Target, a thioredoxin-like fold domain-containing protein from Gammaproteobacteria: MKKITVYGSGCAACHKLKKLVENLIKENNVTAEVQYSDNFAEMAKLGILSVPAIAIDGQVKSSGSIPKRDEILKWLI

Starting nanobody, numbered sequentially along the chain: QVQLVESGGGLVQAGDSLTLSCAASGRTISTYILGWFRQHPGKEREFVASIYPGDGRTYYADSVKGRFTISRDDVKNMVYLQMNSLKPEDTAVYYCAAVKLRRGGPGAYYEIYWGQGTQVTVSS

The two are predicted to dock like this:
């Protein structure tokens, strides 16, 4: 079971990434837990300074942009 | 732009306490996330503590939890780090930080304003 954290600030792009991840999980029947965090301390500990960002099982995959759905899918499967 | 000046660093023995102070000028700090970072010799800056505007929620690196306390005084435009039970591994340059969220790209980014740093040296 993958643990996915979307880091954001409440911005539209941040919610868009969260929604995109949730949709991809449903469409591909991925067993995953999705969390959303706006905690600066958590981001600072990971070196994240730009949002939206996404981490999977504690590993930062992207920050400061919404990745293409094919890229996200590669990380999920 | 906000400007930050740290003070209170020095040489102390293991087990001692120190209070670091950071004076802000140019802007009020009331809307900023405030924090302390530190840089060990030859390493990158690392997060130590942060304190949010408004409700004053605090967060700490695991290595300092229970020993360090961050606080803010928005009226005096000051941020503090109380350091208790100091260890030699706490030896570092300590930087005060003011953090503001800015719009950028499709989302946002944290703009960090840094002080010049103050040296803390803890001898055994």
């Amino acid at each position: 079971m993958k643990k996915i954290t979307v880091y954001g600030s409440g911005c539209a792009a941040c919610h868009k990434l969260k929604k995109l991840v949730e949709n991809l999980i449903k469409e591909n029947n991925v067993t995953a837990e999705v969390q959303y965090s706006d905690n600066f301390a958590e981001m600072a500990k990971l070196g994240i300074l730009s949002v939206p960002a996404i981490a999977i099982d504690g590993q930062v995959k992207s920050s400061g942009s919404i990745p293409k759905r094919d890229e996200i899918l590669k990380w999920l499967i | 732009q906000v400007q930050l000046v740290e003070s209170g660093g020095g040489l102390v023995q293991a087990g001692d306490s120190l209070t670091l102070s950071c004076a802000a000028s140019g802007r009020t700090i009331s809307t900023y996330i405030l924090g302390w970072f530190r840089q060990h010799p030859g390493k990158e800056r690392e997060f130590v503590a942060s304190i949010y505007p408004g409700d004053g929620r605090t967060y700490y690196a695991d290595s300092v939890k229970g020993r360090f306390t961050i606080s803010r005084d928005d009226v005096k435009n000051m941020v503090y780090l109380q350091m208790n039970s100091l260890k030699p591994e706490d030896t570092a340059v300590y930087y005060c930080a003011a953090v503001k969220l800015r719009r950028g790209g499709p989302g946002a980014y944290y703009e960090i304003y840094w002080g010049q740093g103050t040296q803390v040296t803890v001898s055994s």

The site has a helical part, around target F40, A41, A44 and K45, and a loop part, including target S9 and L49 to V51. The nanobody's CDR1, CDR2 and framework meet the helical part, while CDR3 reaches both. Structures and outcomes here are computed, so every verdict on binding is a prediction, never a measurement.

Each design makes replacements in the reference, the best nanobody so far, and is compared with it.

## Design 1: K100 and A108

Problem: In CDR3, K100 has no steady target contact, while A108 forms a backbone-to-backbone hydrogen bond with target V51. What does K100Y + A108S do?

Solution: The design ranks far worse, with no reliable pose. Serine retains the backbone groups needed for that bond, so the cause is unclear. The starting nanobody remains the reference.

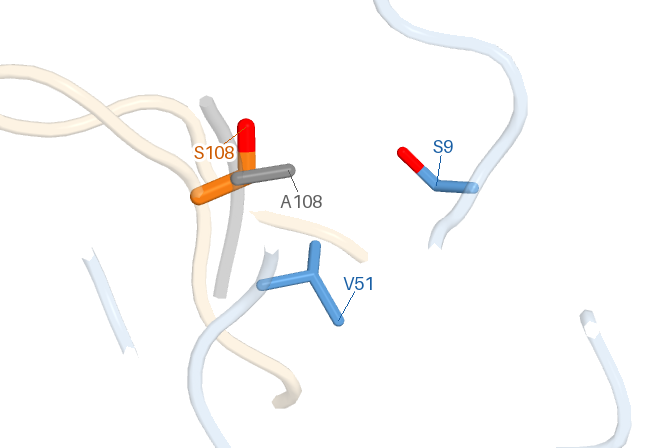
A108S near target S9 and V51, with the old side chain gray, the new one orange and target residues blue. In every panel, a dashed line is a polar contact in that particular model; a bond that most other predictions lack is treated as absent in the text.

## Design 2: Two CDR2 tyrosines

Problem: Y52 hydrogen-bonds to the backbone of target F40, and Y59 rests against target N39 and A41. How does Y52G + Y59K fare?

Solution: Predicted affinity decreases sharply, and the binding position becomes uncertain. Glycine has no side chain to offer F40, and lysine lacks a flat packing face. Either loss could matter.

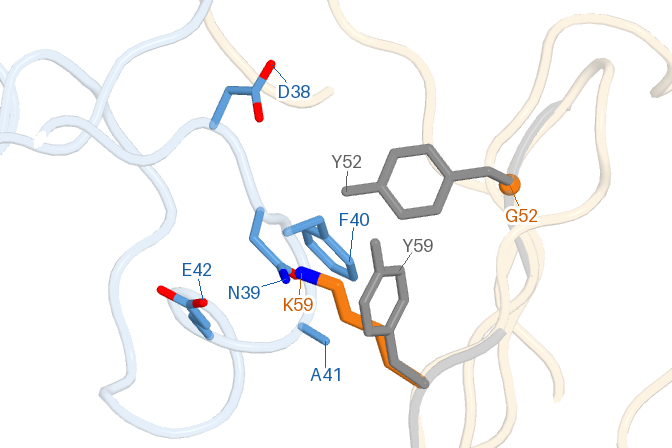
Y52G + Y59K overlaid on the reference pose, with target D38 to E42.

## Design 3: I33 and Y59

Problem: I33 in CDR1 touches target F40, while Y59 covers target N39 and A41. What follows from I33F + Y59V?

Solution: This is a much poorer predicted binder, without a dependable pose. Phenylalanine may crowd F40, or valine may fall short of the surface tyrosine covered.

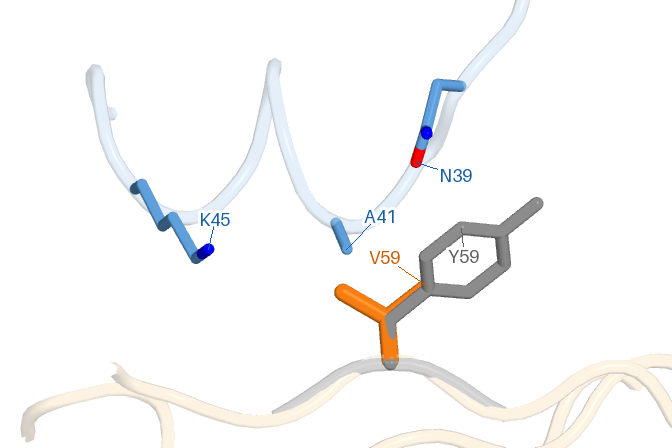
Y59V overlaid on the reference pose, beside target N39, A41 and K45.

## Design 4: Y52 and Y110

Problem: Y52 bonds to the target's F40 backbone. Y110 in CDR3 lies against target F40, M43 and L49, and pairs backbones with L49. What about Y52D + Y110D?

Solution: The modelled interaction gets far weaker, and no convincing complex emerges. Aspartate is short and charged, probably a poor match for the hydrophobic patch around Y110.

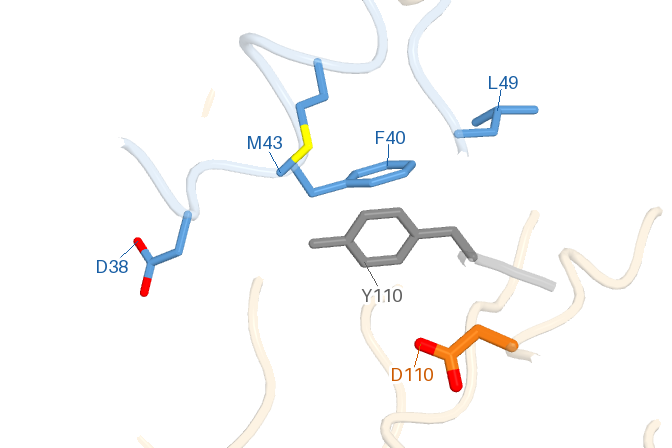
Y110D overlaid on the reference pose, near target D38, F40, M43 and L49.

## Design 5: Leucine and methionine

Problem: The same tyrosines supply the bond to target F40 and the packing on target F40, M43 and L49. How does the nonpolar pair Y52L + Y110M compare?

Solution: It ranks far below the reference and cannot be placed reliably. Leucine has no hydrogen-bonding side chain and methionine no ring, suggesting that hydrophobicity alone is insufficient at one or both positions.

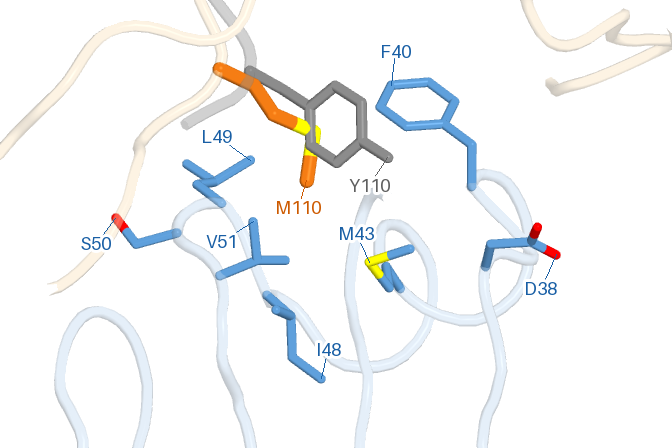
Y110M with target F40, M43 and I48 to V51.

## Design 6: Neighbours in CDR3

Problem: A108 pairs with the backbone of target V51, and Y109 leans on target S50. What is the effect of A108I + Y109H?

Solution: The pair is predicted to be strongly deleterious, leaving the pose unresolved. Branched isoleucine might disturb the close approach of the backbones, while histidine offers S50 a smaller ring.

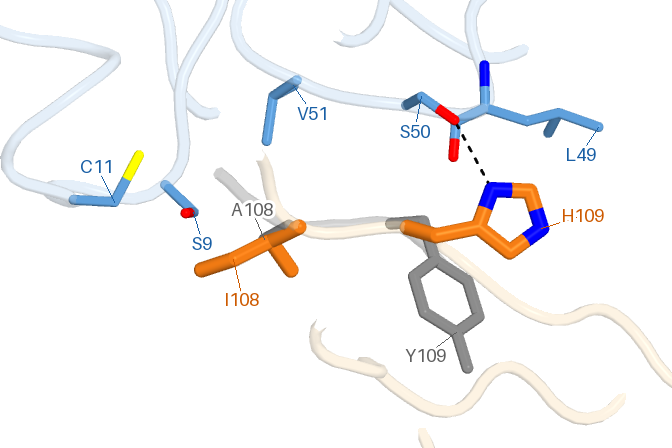
A108I + Y109H near target S9, C11 and L49 to V51.

## Design 7: L101 and A108

Problem: L101 contacts target S9, near the bond between A108 and target V51. What happens with L101S + A108W?

Solution: Predicted affinity falls steeply, with no trustworthy pose. Serine gives up leucine's packing surface, and tryptophan may need more room than position 108 allows.

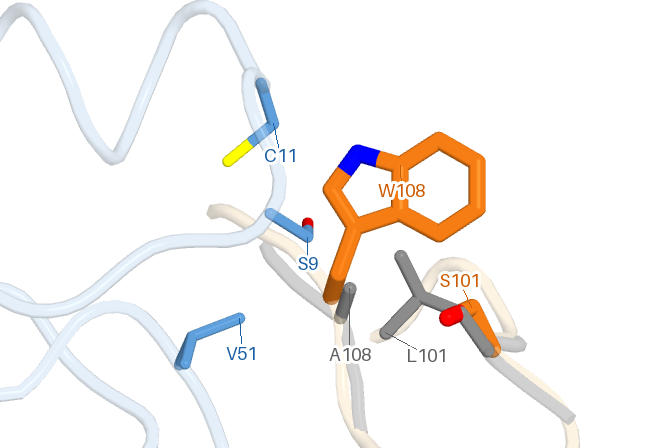
L101S + A108W beside target S9, C11 and V51.

## Design 8: S50 and Y110

Problem: The nanobody's own S50, in CDR2, only grazes target A41, whereas Y110 sits on target F40, M43 and L49. Where does S50T + Y110D rank?

Solution: Far worse, again without a settled pose. Y110D has now appeared in two such designs, which makes charge on the hydrophobic patch a likely problem, though it is never tested alone.

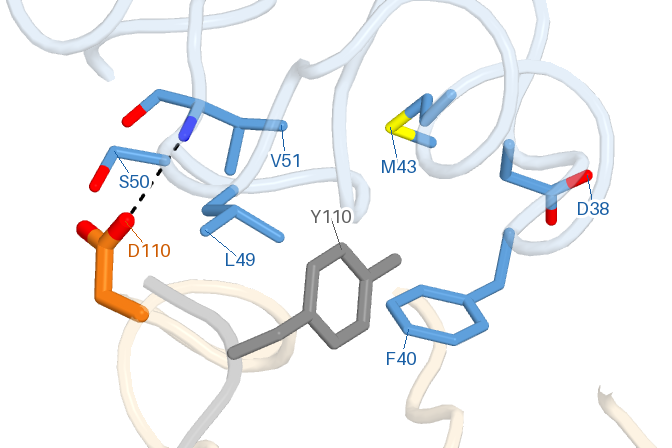
Y110D among target D38, F40, M43 and L49 to V51.

## Design 9: I33 and Y110

Problem: I33 and Y110 both press against target F40. How does the interface respond to I33R + Y110L?

Solution: The modelled interaction weakens greatly, and its geometry is uncertain. Arginine brings a long, charged side chain to a nonpolar contact, and leucine may cover too little of Y110's patch.

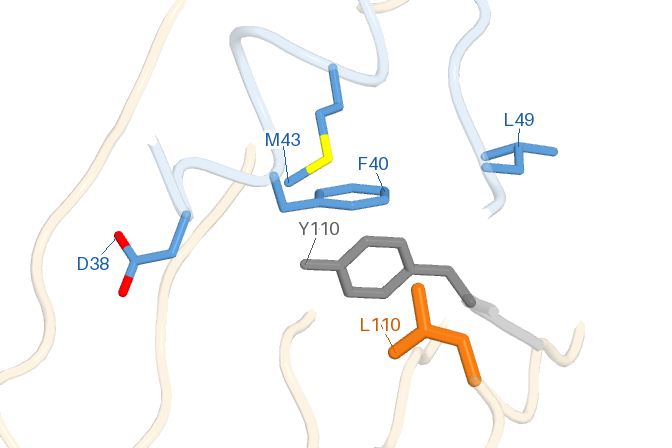
Y110L overlaid on the reference pose, with target D38, F40, M43 and L49.

## Design 10: S50 and I112

Problem: Nanobody S50 brushes target A41, and I112 in CDR3 touches target L49. What comes of S50R + I112P?

Solution: The result is a far poorer predicted binder with no credible pose. Arginine may not fit against the helix, and proline could distort the end of CDR3.

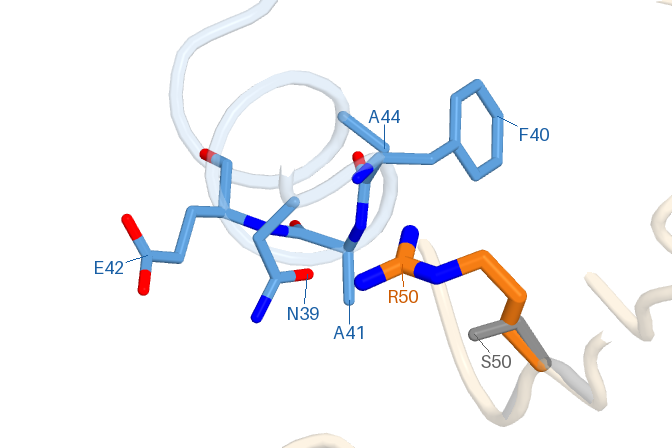
S50R overlaid on the reference pose, facing target N39 to E42 and A44.

## Design 11: V99 and G107

Problem: In CDR3, V99 contacts target F40, while G107 skims target C11, A13, V51 and P52. What does V99I + G107F change?

Solution: Predicted affinity increases, and this design becomes the reference. I99 stays on F40, and F107 settles against target A13, P52, G64 and S65. Nanobody P106 also gains a backbone-to-backbone hydrogen bond with A13. The ring plausibly fills space that glycine left empty, although I99 may share the credit.

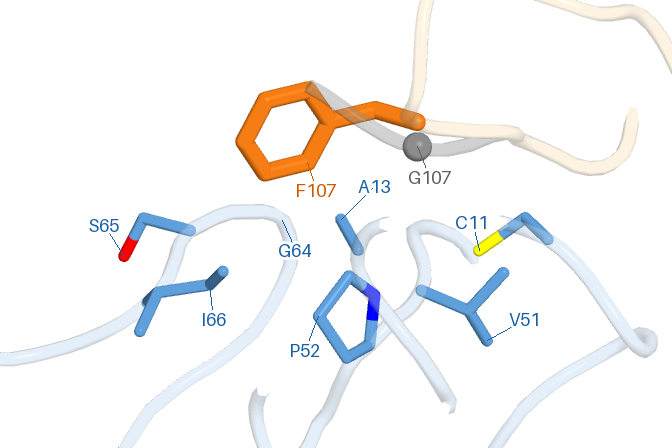
G107F with target C11, A13, V51, P52 and G64 to I66.

## Design 12: P106 and F107

Problem: P106 bonds to the backbone of target A13, and F107 covers target A13, P52, G64 and S65. How does P106F + F107I perform?

Solution: It ranks much worse. F106 touches target A13 and I66, but the backbone bond is gone, and I107 reaches only P52 and G64. Proline may have held the loop in shape, and isoleucine seems to fill the space less well.

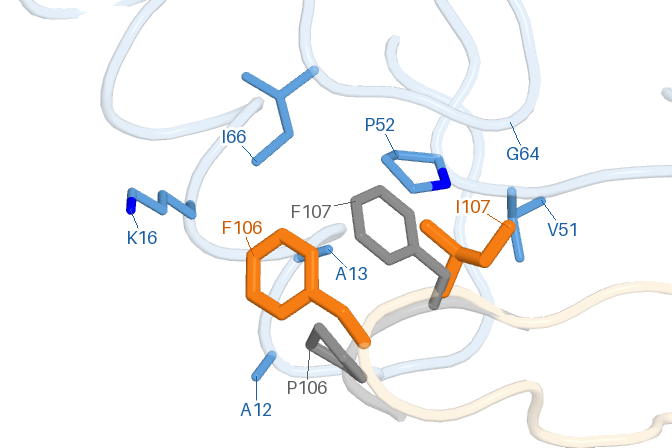
P106F + F107I near target A12, A13, P52, G64 and I66.

## Design 13: I99 and Y109

Problem: I99 meets target F40, and Y109 meets target S50. What is the verdict on I99W + Y109L?

Solution: The replacements are predicted to be highly deleterious, and no clear pose remains. Tryptophan may overfill the space beside F40, while leucine removes the ring lying on S50.

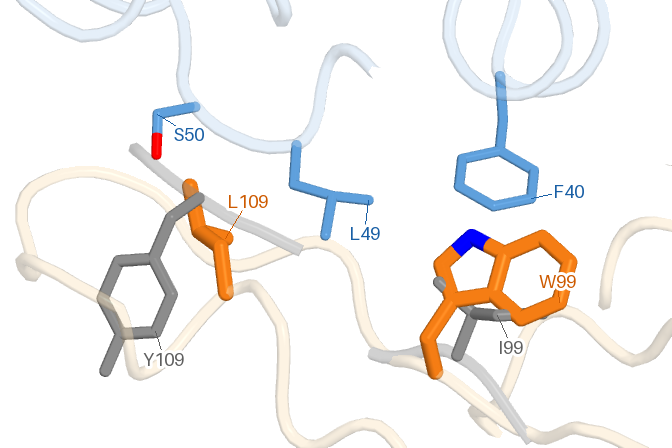
I99W + Y109L overlaid on the reference pose, with target F40, L49 and S50.

## Design 14: A hydroxyl added, a hydroxyl removed

Problem: A108 and Y110 pair with the backbones of target V51 and L49, and Y110 also covers target F40, M43 and L49. What does A108S + Y110F do?

Solution: Predicted affinity decreases substantially. Those contacts all persist, and S108 adds a hydrogen bond to target S9, but F107 loses touch with target G64. This hardly explains so large a drop. A108S also featured in design 1, making it a suspect, though Y110F could contribute.

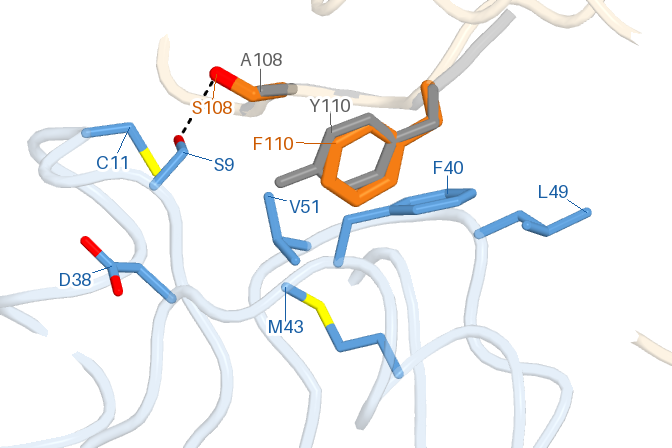
A108S + Y110F with target S9, F40, M43, L49 and V51.

## Design 15: Y59 and I99

Problem: Y59 lies on target N39 and A41, and I99 on target F40. How does Y59W + I99E turn out?

Solution: The modelled interaction gets much weaker, with no reliable placement. Glutamate against F40 probably pays to shed water without finding a charge partner. The larger ring at 59 may also fit poorly.

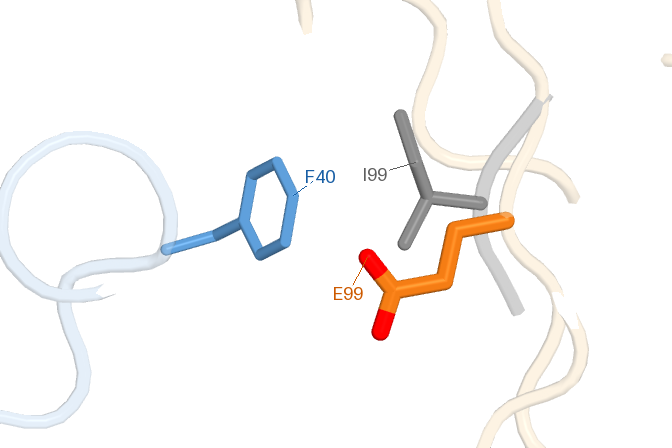
I99E overlaid on the reference pose, next to target F40.

## Design 16: Larger side chains in CDR3

Problem: L101 touches target S9, and F107 spans target A13, P52, G64 and S65. What results from L101Y + F107W?

Solution: The design ranks far worse, despite new contacts. Y101 hydrogen-bonds to the S9 backbone and touches target V51, while W107 adds target I66. Nanobody R103 and Y110 gain bonds to the backbones of target G10 and D38, respectively. The contacts leave this result unexplained.

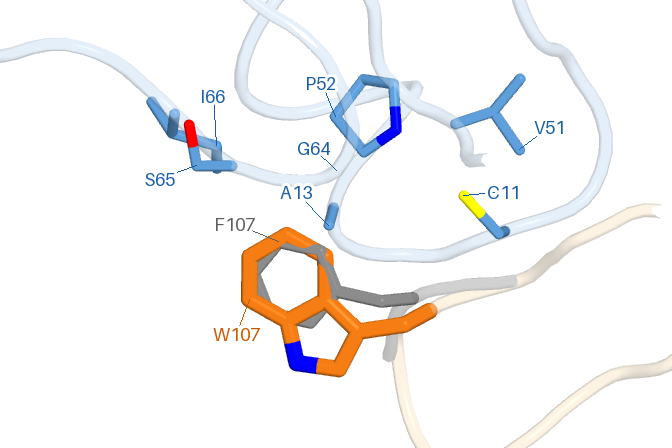
F107W with target C11, A13, V51, P52 and G64 to I66.

## Design 17: G104 and Y110

Problem: G104 in CDR3 has no steady target contact, while Y110 occupies the patch of target F40, M43 and L49. What about G104R + Y110W?

Solution: This is a better predicted binder and becomes the reference. W110 keeps that packing and the backbone bond to L49, though nanobody I112 loses its L49 contact. The broader ring may cover the patch more fully. R104 makes no lasting contact, but an indirect effect on the loop cannot be excluded.

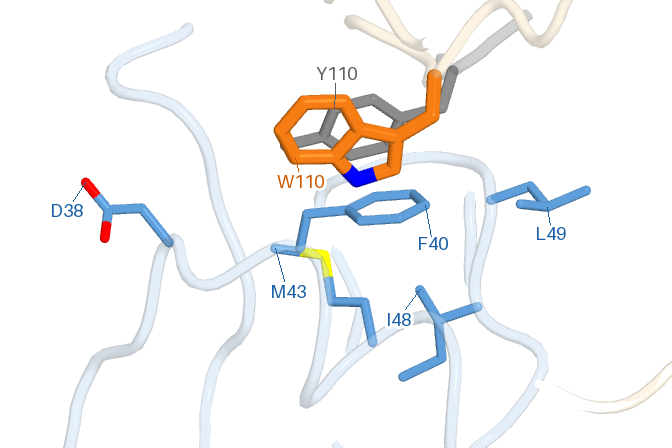
Y110W beside target D38, F40, M43, I48 and L49.

## Design 18: Y59 and Y109

Problem: Y59 rests on target N39 and A41, and Y109 on target S50. How does Y59L + Y109N compare?

Solution: Predicted affinity drops heavily. L59 keeps A41 but misses N39, N109 trades packing for a hydrogen bond to S50, and framework F37 loses contact with target F40. The new bond apparently cannot make up for the lost aromatic surfaces.

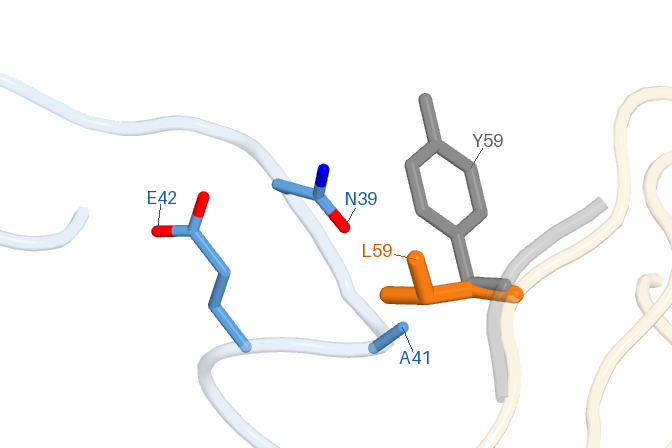
Y59L near target N39, A41 and E42.

## Design 19: Two isoleucines

Problem: In the current reference, I33 and I112 both contact target F40. What follows from I33V + I112P?

Solution: The pair is predicted to be strongly deleterious. V33 still touches F40, but P112 has no steady target contact. Thinner packing around F40, or a backbone constrained by proline, could be responsible.

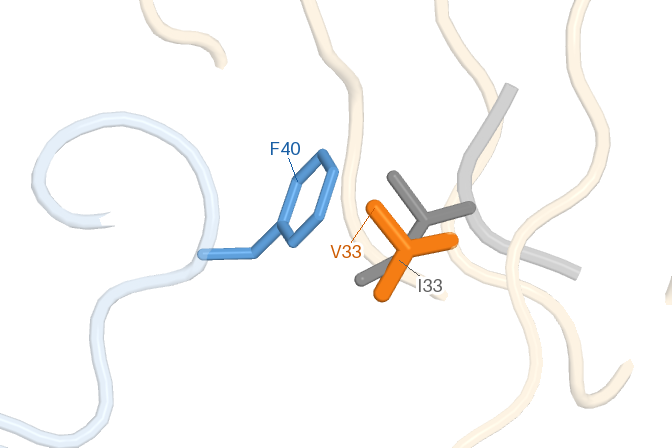
I33V against target F40.

## What the target wants

Design 17 is the best overall. It carries V99I + G104R + G107F + Y110W and ranks far better than the start, with a confidently predicted interface.

Final nanobody: QVQLVESGGGLVQAGDSLTLSCAASGRTISTYILGWFRQHPGKEREFVASIYPGDGRTYYADSVKGRFTISRDDVKNMVYLQMNSLKPEDTAVYYCAAIKLRRRGPFAYWEIYWGQGTQVTVSS

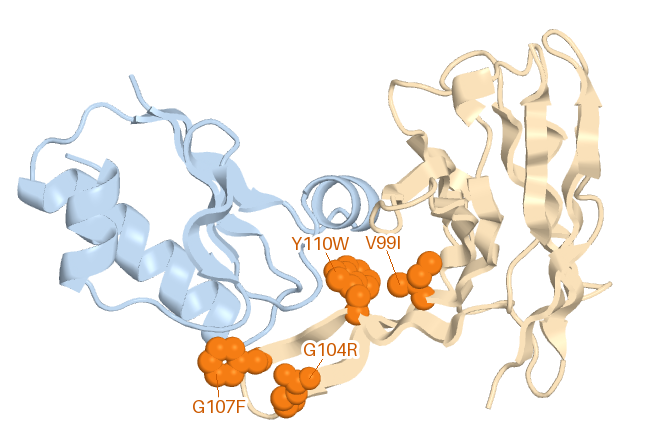
The final complex, with the target pale blue, the nanobody pale orange and side chains that differ from the start as orange spheres.

The predictions favor surrounding target F40 with well-fitted hydrophobic side chains, here nanobody I33, F37, I99, W110 and I112. Position 110, which also covers target M43 and L49, appears to suit a large aromatic ring, with tryptophan in the best design. At 107, phenylalanine is favored against target A13, P52, G64 and S65; designs with isoleucine or tryptophan there rank far worse.

The modelled CDR3 is also held by backbone hydrogen bonds, from P106 to target A12 and A13, A108 to target V51, and W110 to target L49. The predictions favor keeping proline at 106, alanine at 108, leucine at 101, and the tyrosines at 52, 59 and 109. Framework F47 and Y60 complete the contact with the helix, where nanobody K65 sits near target K45, a possible repulsion left untested.

The predictions argue against charged side chains facing F40, extra bulk at 33 or 108, tryptophan at 99 and proline at 112. Added hydrogen bonds do not ensure a better rank. Because every replacement comes in a pair, each of these single-position preferences remains an inference.